Changing a nanobody at its interface with MutT

The surface covered by this nanobody combined short strands with the loops beside them, offering exposed hydrophobic side chains, backbone groups available for hydrogen bonding and several charges. It belonged to the DNA mismatch repair protein MutT from Chloroflexota, and the sequence used may represent one domain of that protein. All structures, and all gains, losses and ties described here, were computed rather than measured.

Target sequence: MSEKKYTKRHFTATGFLVNDVCVLLHWHEKVKAWLPLGGHIEENEDPVTAVLREIREESGIVANVFDSGSNFEFDNPLQITPPFTILIEDINDPIEGYHQHIDMIYICILDKSHNEKSEILPTGCLWVDIDSLRKKKPFLTPDGQLISPPDDVAIIASHAIKVVNGY

Starting nanobody (VHH) sequence: QVQLQESGGGLVQPGGSLRLSCAASGSITDSDNVGWYRQAPGKQREPVAISTNRGTTTYAEPVKGRFTISRDNAQNKVYLQMNSLKPEDTAVYYCWLQGFLRPRESWGQGTQVTVSS

The predicted pose of the binder on its target:
């Protein structure tokens, strides 16, 4: 592995937005799957900014990253919340071909001060509870299909719900 | 948690129509997802029609073109107009609601729809 030419890779940030015992998933039209919110980290963007931007763009919800770790109190350098975990995901894109995402996974929660006036979930967004994830409950897609979230999504989403609730 | 109560079920012949109604104990807003699920004997409960925020609607494939969901937020009611009913539509129909910032689902007690010649 270390001697092979590296595969093309993009950095992405993904947010498992937890509210109570649920996580927010959306129907990804291109991938045809129920996925957490996320997208590419833009040029000169840090992953925290990216994940919160993607959540707002895709759901309208204002969120914060959930941080259970220790923070150093620096004036310089600036510290940001590290991802909960990092995954390397294989992507087969019919236009770009095979590549990988280095996906920085965050657990997120609602920003209580900003969402009370709001707000409309876009078509295809749903709160999915931990029991539904465990039972592999299928959900109605915008085009009328019944599709369950992928297994890896369900595993991480269930874990995120437990972490936020202190289990 | 909002309490939901369905009405309007009954026995109908194939090709007939029924209109289901669901009364909510609390306010339904444009930010709430509301819908109808059904459960046939021996089967899992499945979604039938969902009205998302701003009134966008989604229908399960077997009911497209035959069923119409609507909502009256002022009266806290959700409706399902069911036309061209088939024996396969026989089930208990449940009203469902999930709020924007309160993600726990609310369910009604169900109303029986039987389509039989």

Residues are numbered sequentially along each chain, without an antibody numbering scheme. In the starting model, the binder's CDR3 loop lay across target Asn19, Asp20, Cys22 and Trp127 and reached Leu121. Its CDR2 loop met target Ile120, Leu121 and Leu140, while its framework touched the stretch from Leu140 to Leu146. In each round, a script made one or more changes to the best design so far.

Following N53T, T56D and R102N in round 1, the complex was predicted to be about as stable as the starting one. In CDR2, binder Thr53 kept the packing on target Ile120 and the hydrogen bond to the Leu121 backbone that asparagine had made, but no longer packed on Leu121. Binder Asp56 turned a glancing contact with target Thr123 into a hydrogen bond, and binder Thr52 now packed on Thr123 too. Position 102 in CDR3 made no steady contact as either residue. The small gains and losses may have cancelled, and the starting design was kept.

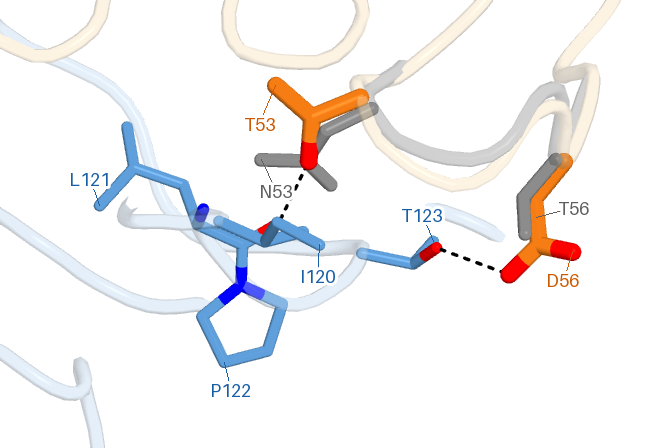
N53T and T56D beside target Ile120, Leu121, Pro122 and Thr123, with old side chains in gray, new ones in orange and target residues in blue. Only one of the repeated predictions is pictured each time, with dashes for its possible hydrogen bonds; the text goes by what most predictions agree on, which may be fewer bonds.

Carrying P103V in round 2, the binder was greatly impaired in predicted binding. Its Pro103, in CDR3, had packed on target Asn19, Cys22 and Trp127, and the valine variant could not be placed with confidence. Valine is nonpolar and similar in size, but it lacks the ring that restrains proline's backbone. That restraint may have held the loop in a shape that fitted the target. The change was dropped.

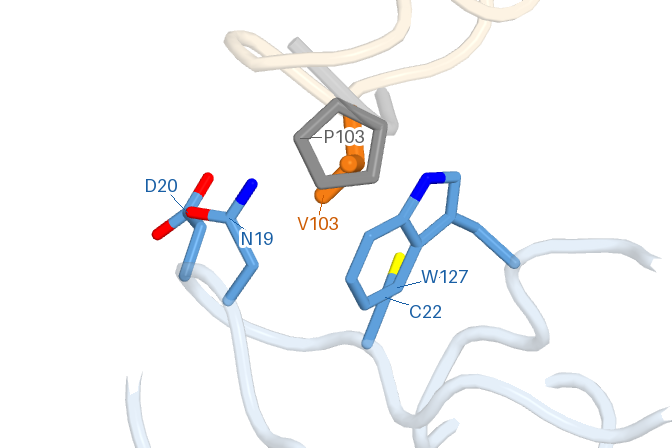
P103V with target Asn19, Asp20, Cys22 and Trp127.

In round 3, the L101G change compromised predicted affinity for the target. Binder Leu101, also in CDR3, had packed on target Leu110 and Asn115 and made a backbone hydrogen bond to Asn19. With glycine, no reliable binding position emerged. Glycine removes the side chain and frees the backbone, so lost packing, a floppier loop or both could have been responsible. Leucine stayed.

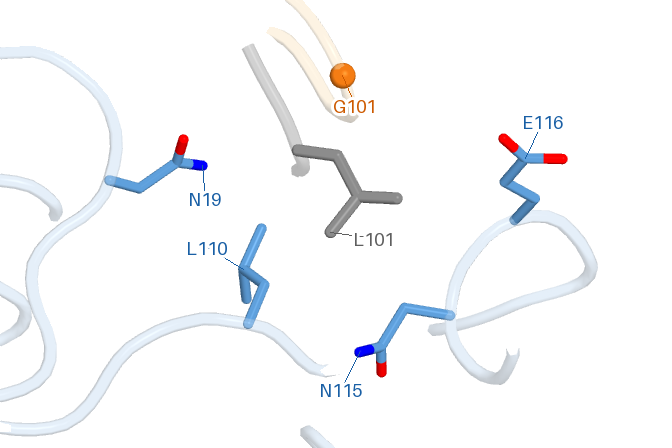
L101G, with the variant laid onto the earlier design's pose, near target Asn19, Leu110 and Asn115.

The complex bearing F100N, in round 4, was predicted to be much looser than that of the starting design. Binder Phe100 had set its ring against target Ile61, Glu119, Ile120 and Leu121, while its backbone formed a hydrogen bond with Trp127. The variant's placement was uncertain. A small, polar asparagine probably could not replace a broad aromatic ring on this largely hydrophobic patch, and the change was discarded.

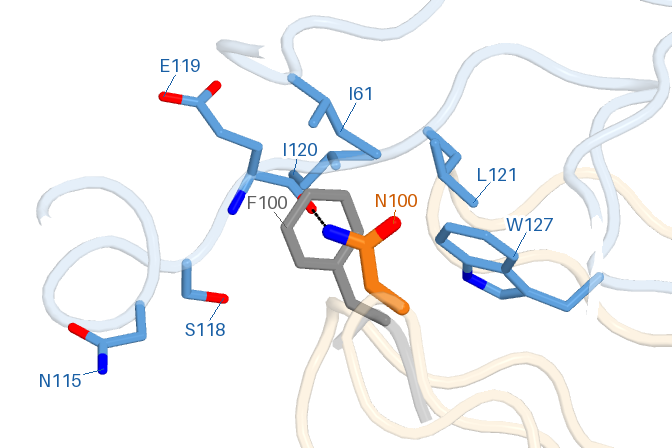
F100N among target Ile61, Glu119, Ile120, Leu121 and Trp127.

In round 5, N53L left the binder's modelled hold on the target looser. Binder Asn53 had packed on target Ile120 and Leu121 and hydrogen-bonded to the Leu121 backbone. Leucine might seem a natural partner for those two side chains, yet it gave no dependable model of the complex. Since threonine had been tolerated in round 1, the position may prefer a compact, polar residue beside the target's exposed backbone. The starting design remained the best so far.

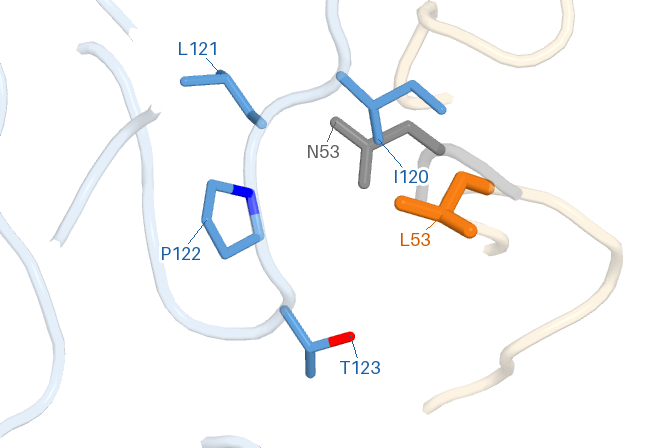
N53L beside target Ile120, Leu121, Pro122 and Thr123.

The combined effect of T52Q, N53T and T56S on predicted binding, in round 6, was positive. Binder Thr52 and Thr56 had only grazed target Thr123. The longer Gln52 now packed on it and formed a hydrogen bond with it, and Ser56 added another. Binder Thr53 kept the packing on target Ile120 but gave up the contacts with Leu121. Better polar pairing around Thr123 plausibly outweighed that loss, although no single change could be credited. All three were carried forward.

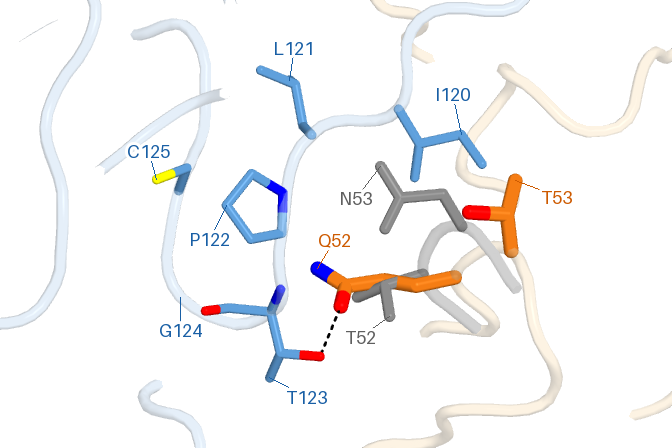
T52Q and N53T along the target stretch from Ile120 to Cys125.

Following Y59F in round 7, the modelled complex was about as stable as that of the best design so far. This CDR2 residue merely brushed target Leu140 and Gly144, whether as tyrosine or phenylalanine. The hydroxyl that distinguishes them apparently contributed little at the edge of the interface, and the change was not kept.

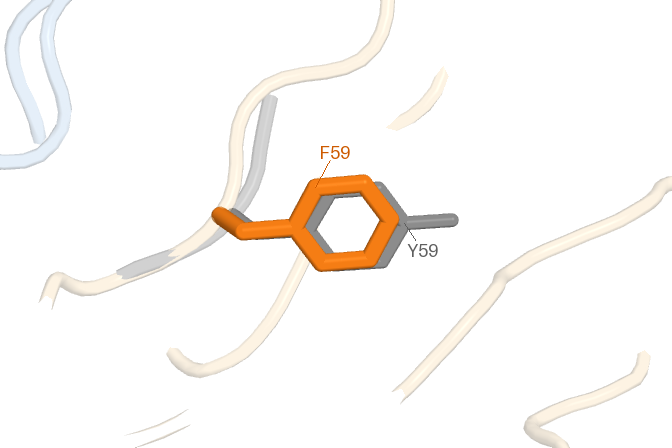
Y59F, with no target residue close enough to be drawn.

Carrying Q52M, P103L and R104D in round 8, the binder was predicted to bind far more weakly, and its position on the target was unresolved. Methionine removed the amide of binder Gln52, which had hydrogen-bonded to target Thr123, and leucine replaced the proline resting on Asn19, Cys22 and Trp127. In CDR3, binder Arg104 had formed a salt bridge with target Asp20, so aspartate would bring like charges together. Any of these could have contributed, and all were rejected.

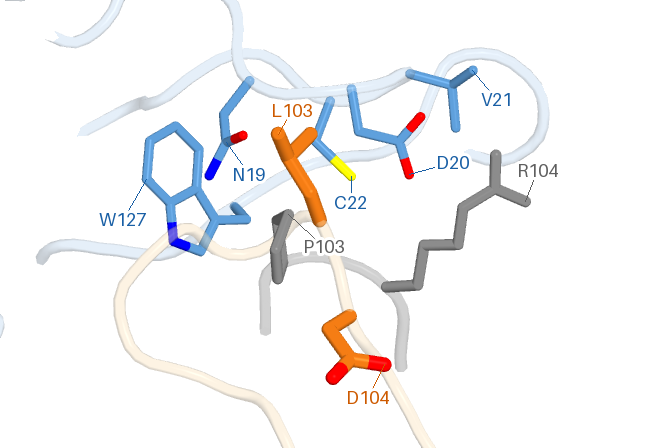
P103L and R104D, with the variant laid onto the earlier design's pose, near target Asn19, Asp20, Cys22 and Trp127.

In round 9, N33S, Q98R and F100Y together sharply reduced predicted affinity. Binder Asn33, in CDR1, had hardly reached target Leu121, whereas Gln98, in CDR3, had packed on Trp127 and hydrogen-bonded to its backbone. Arginine brought extra length and a charge to that spot, and tyrosine added a hydroxyl to the ring lying on target Ile61 and Leu121. Either might have fitted poorly, but with no trustworthy model of the complex the cause stayed open. None was retained.

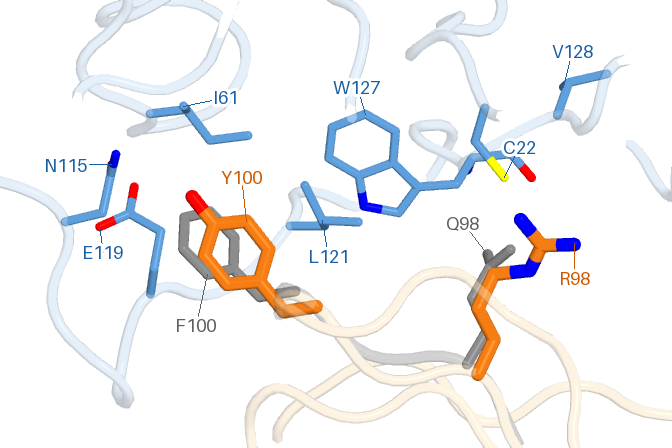
F100Y and Q98R with target Cys22, Ile61, Glu119, Leu121 and Trp127.

The complex formed with G55D, in round 10, was predicted to be tighter than that of the best design so far. Neither glycine nor aspartate at this CDR2 position made steady contact with the target, so direct contacts did not explain the gain. Nearby, however, binder Gln52 acquired a hydrogen bond to the backbone of target Leu121. Replacing a flexible glycine may have settled the loop in a more useful shape. G55D was carried forward.

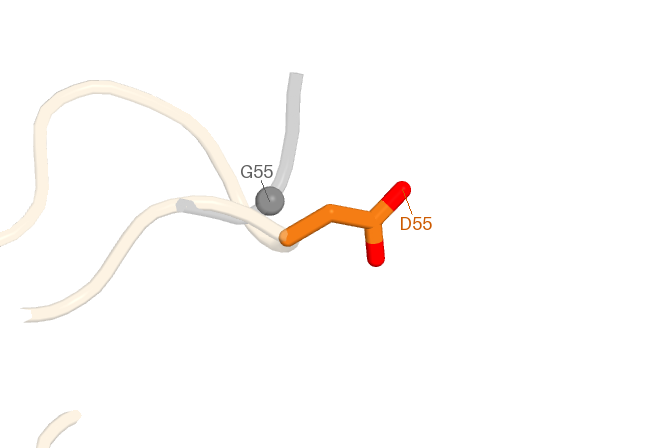
G55D, with no target residue near enough to be shown.

In round 11, D30V, I50D and T53V left the predicted hold on the target much looser, with no convincing bound arrangement. Binder Asp30, in CDR1, had only skimmed target Ile120, on which Thr53 had packed, and valine made both positions nonpolar. Binder Ile50, in CDR2, had packed on target Leu140. Putting a charge against that leucine was a plausible cause, since burying a carboxylate without a partner is costly, but it was not tested alone. The set was discarded.

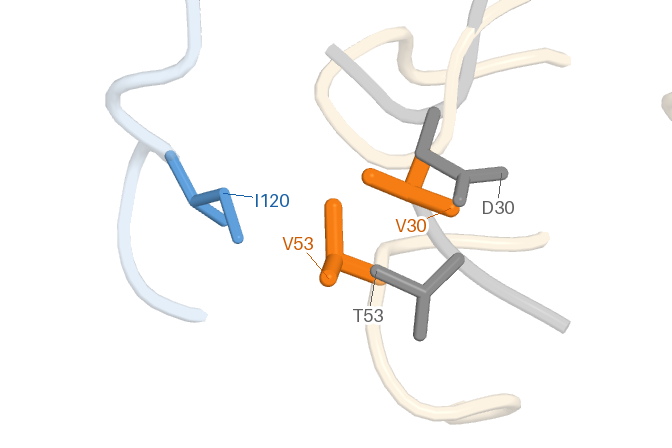
T53V and D30V near target Ile120.

The effect of T53Q, F100E and P103I on predicted binding, in round 12, was strongly negative, and the variant could not be reliably positioned. Glutamine lengthened the binder side chain next to target Ile120. Glutamate put a negative charge where Phe100 had met target Ile61, Leu121 and the acidic Glu119, and isoleucine removed the proline ring beside Trp127. Positions 100 and 103 had each proved sensitive alone, so little could be learned about Gln53. The best design so far stood.

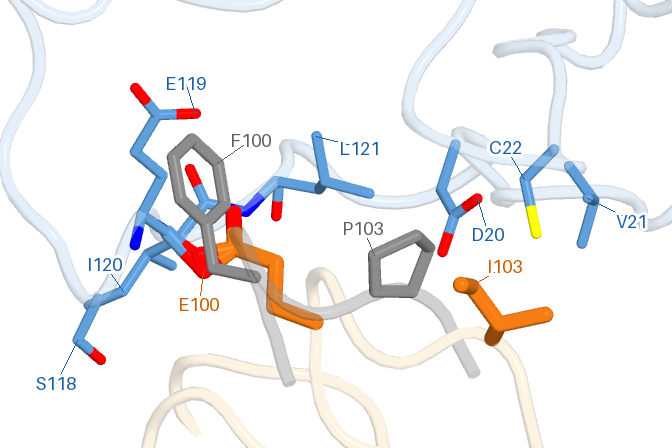
F100E and P103I with target Asp20, Cys22, Glu119, Ile120 and Leu121.

Following P103V in round 13, now made alongside the accumulated CDR2 changes, the complex was predicted to be far less stable. Binder Pro103 had still been packing on target Asn19, Cys22 and Trp127, and valine again left the binding position in doubt. The gains in CDR2 evidently did not relieve the dependence on this part of CDR3, and proline was kept.

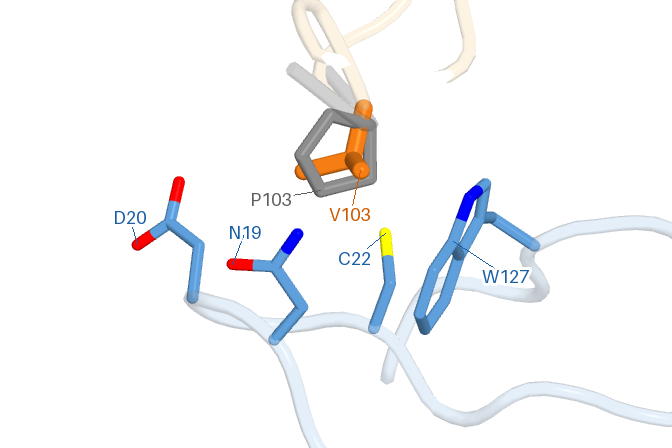
P103V beside target Asn19, Asp20, Cys22 and Trp127.

Carrying Y59R, P103A and R104K in round 14, the binder was much impaired in computed binding. Its Arg59 remained at the fringe near target Leu140 and Gly144, and Ala103 kept the same packing partners as proline. Binder Lys104, though still positive, lost the packing and salt bridge that arginine had made with target Asp20. Also gone were the bond from binder Gln52 to the target's Leu121 backbone and the salt bridge from binder Glu105 to target Lys137. Keeping the charge did not preserve the contact, perhaps because arginine's reach mattered or because the loop shifted without proline. The changes were dropped.

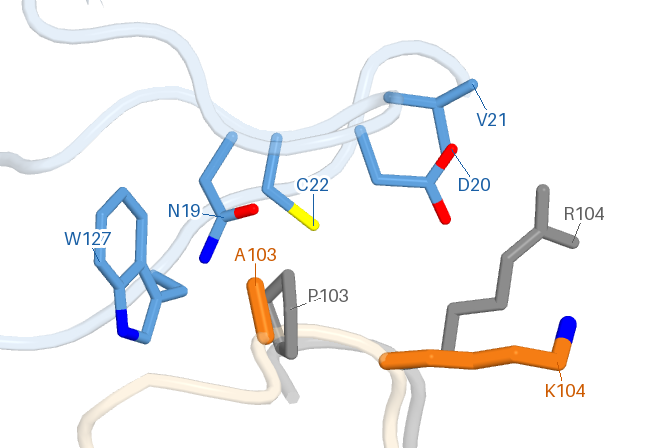
P103A and R104K with target Asn19, Asp20, Val21, Cys22 and Trp127.

In round 15, the L101H change boosted predicted affinity. Binder His101 packed on target Glu119, leaving leucine's former contacts with Asn19, Leu110 and Asn115. Its neighbour Phe100 took over the backbone hydrogen bond to target Asn19 and gained packing on Leu110 and Trp127, while losing its packing on Ile120 and its backbone bond to Trp127. The gain therefore seemed to come from a rearranged loop, with the phenylalanine better seated and a polar ring beside the glutamate. Unlike glycine, histidine still supplied a substantial side chain. The change was kept.

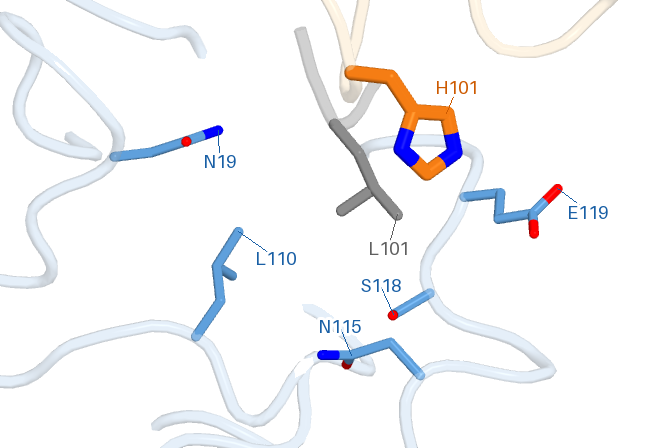
L101H with target Asn19, Leu110, Asn115, Ser118 and Glu119.

The best design overall carried T52Q, N53T, G55D, T56S and L101H. It was predicted to bind far better than the starting nanobody, although confidence in its modelled interface was only moderate.

Final nanobody sequence: QVQLQESGGGLVQPGGSLRLSCAASGSITDSDNVGWYRQAPGKQREPVAISQTRDSTTYAEPVKGRFTISRDNAQNKVYLQMNSLKPEDTAVYYCWLQGFHRPRESWGQGTQVTVSS

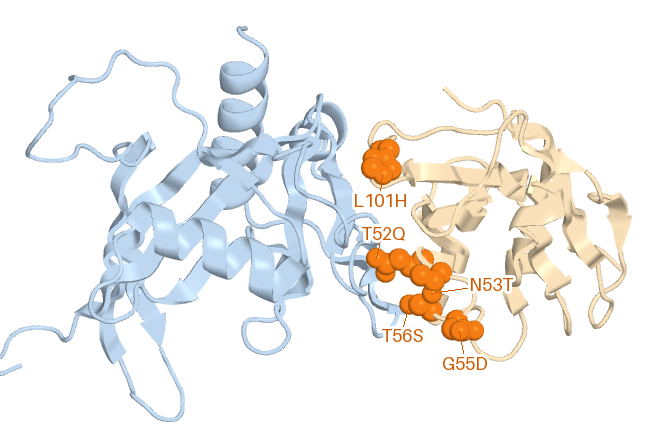
The whole final complex, with the target in pale blue, the binder in pale orange and side chains that differ from the start as orange spheres.

Against this target, the predictions favored a CDR3 anchored by Phe100 on the hydrophobic patch of target Ile61, Leu110, Leu121 and Trp127, and by Pro103 against Asn19, Cys22 and Trp127. Histidine at binder position 101, beside target Glu119, was preferred to leucine, and leucine to glycine. In CDR2 they favored polar side chains along the target's Ile120 to Thr123 loop, with Gln52 bonding to its backbone, Ser56 bonding to Thr123, a compact Thr53 on Ile120, and aspartate in place of Gly55.

Binder Arg104 opposite target Asp20, Gln98 on Trp127 and the nonpolar Ile50 on Leu140 also looked worth keeping, though each was changed only in combination. The framework contacts and the salt bridge from binder Glu105 to target Lys137 were present in the final model but never directly tested. The predictions argued most clearly against a small polar residue at binder position 100, glycine at 101, leucine at 53 and valine at 103, and every variant that gave up Phe100 or Pro103 fared far worse.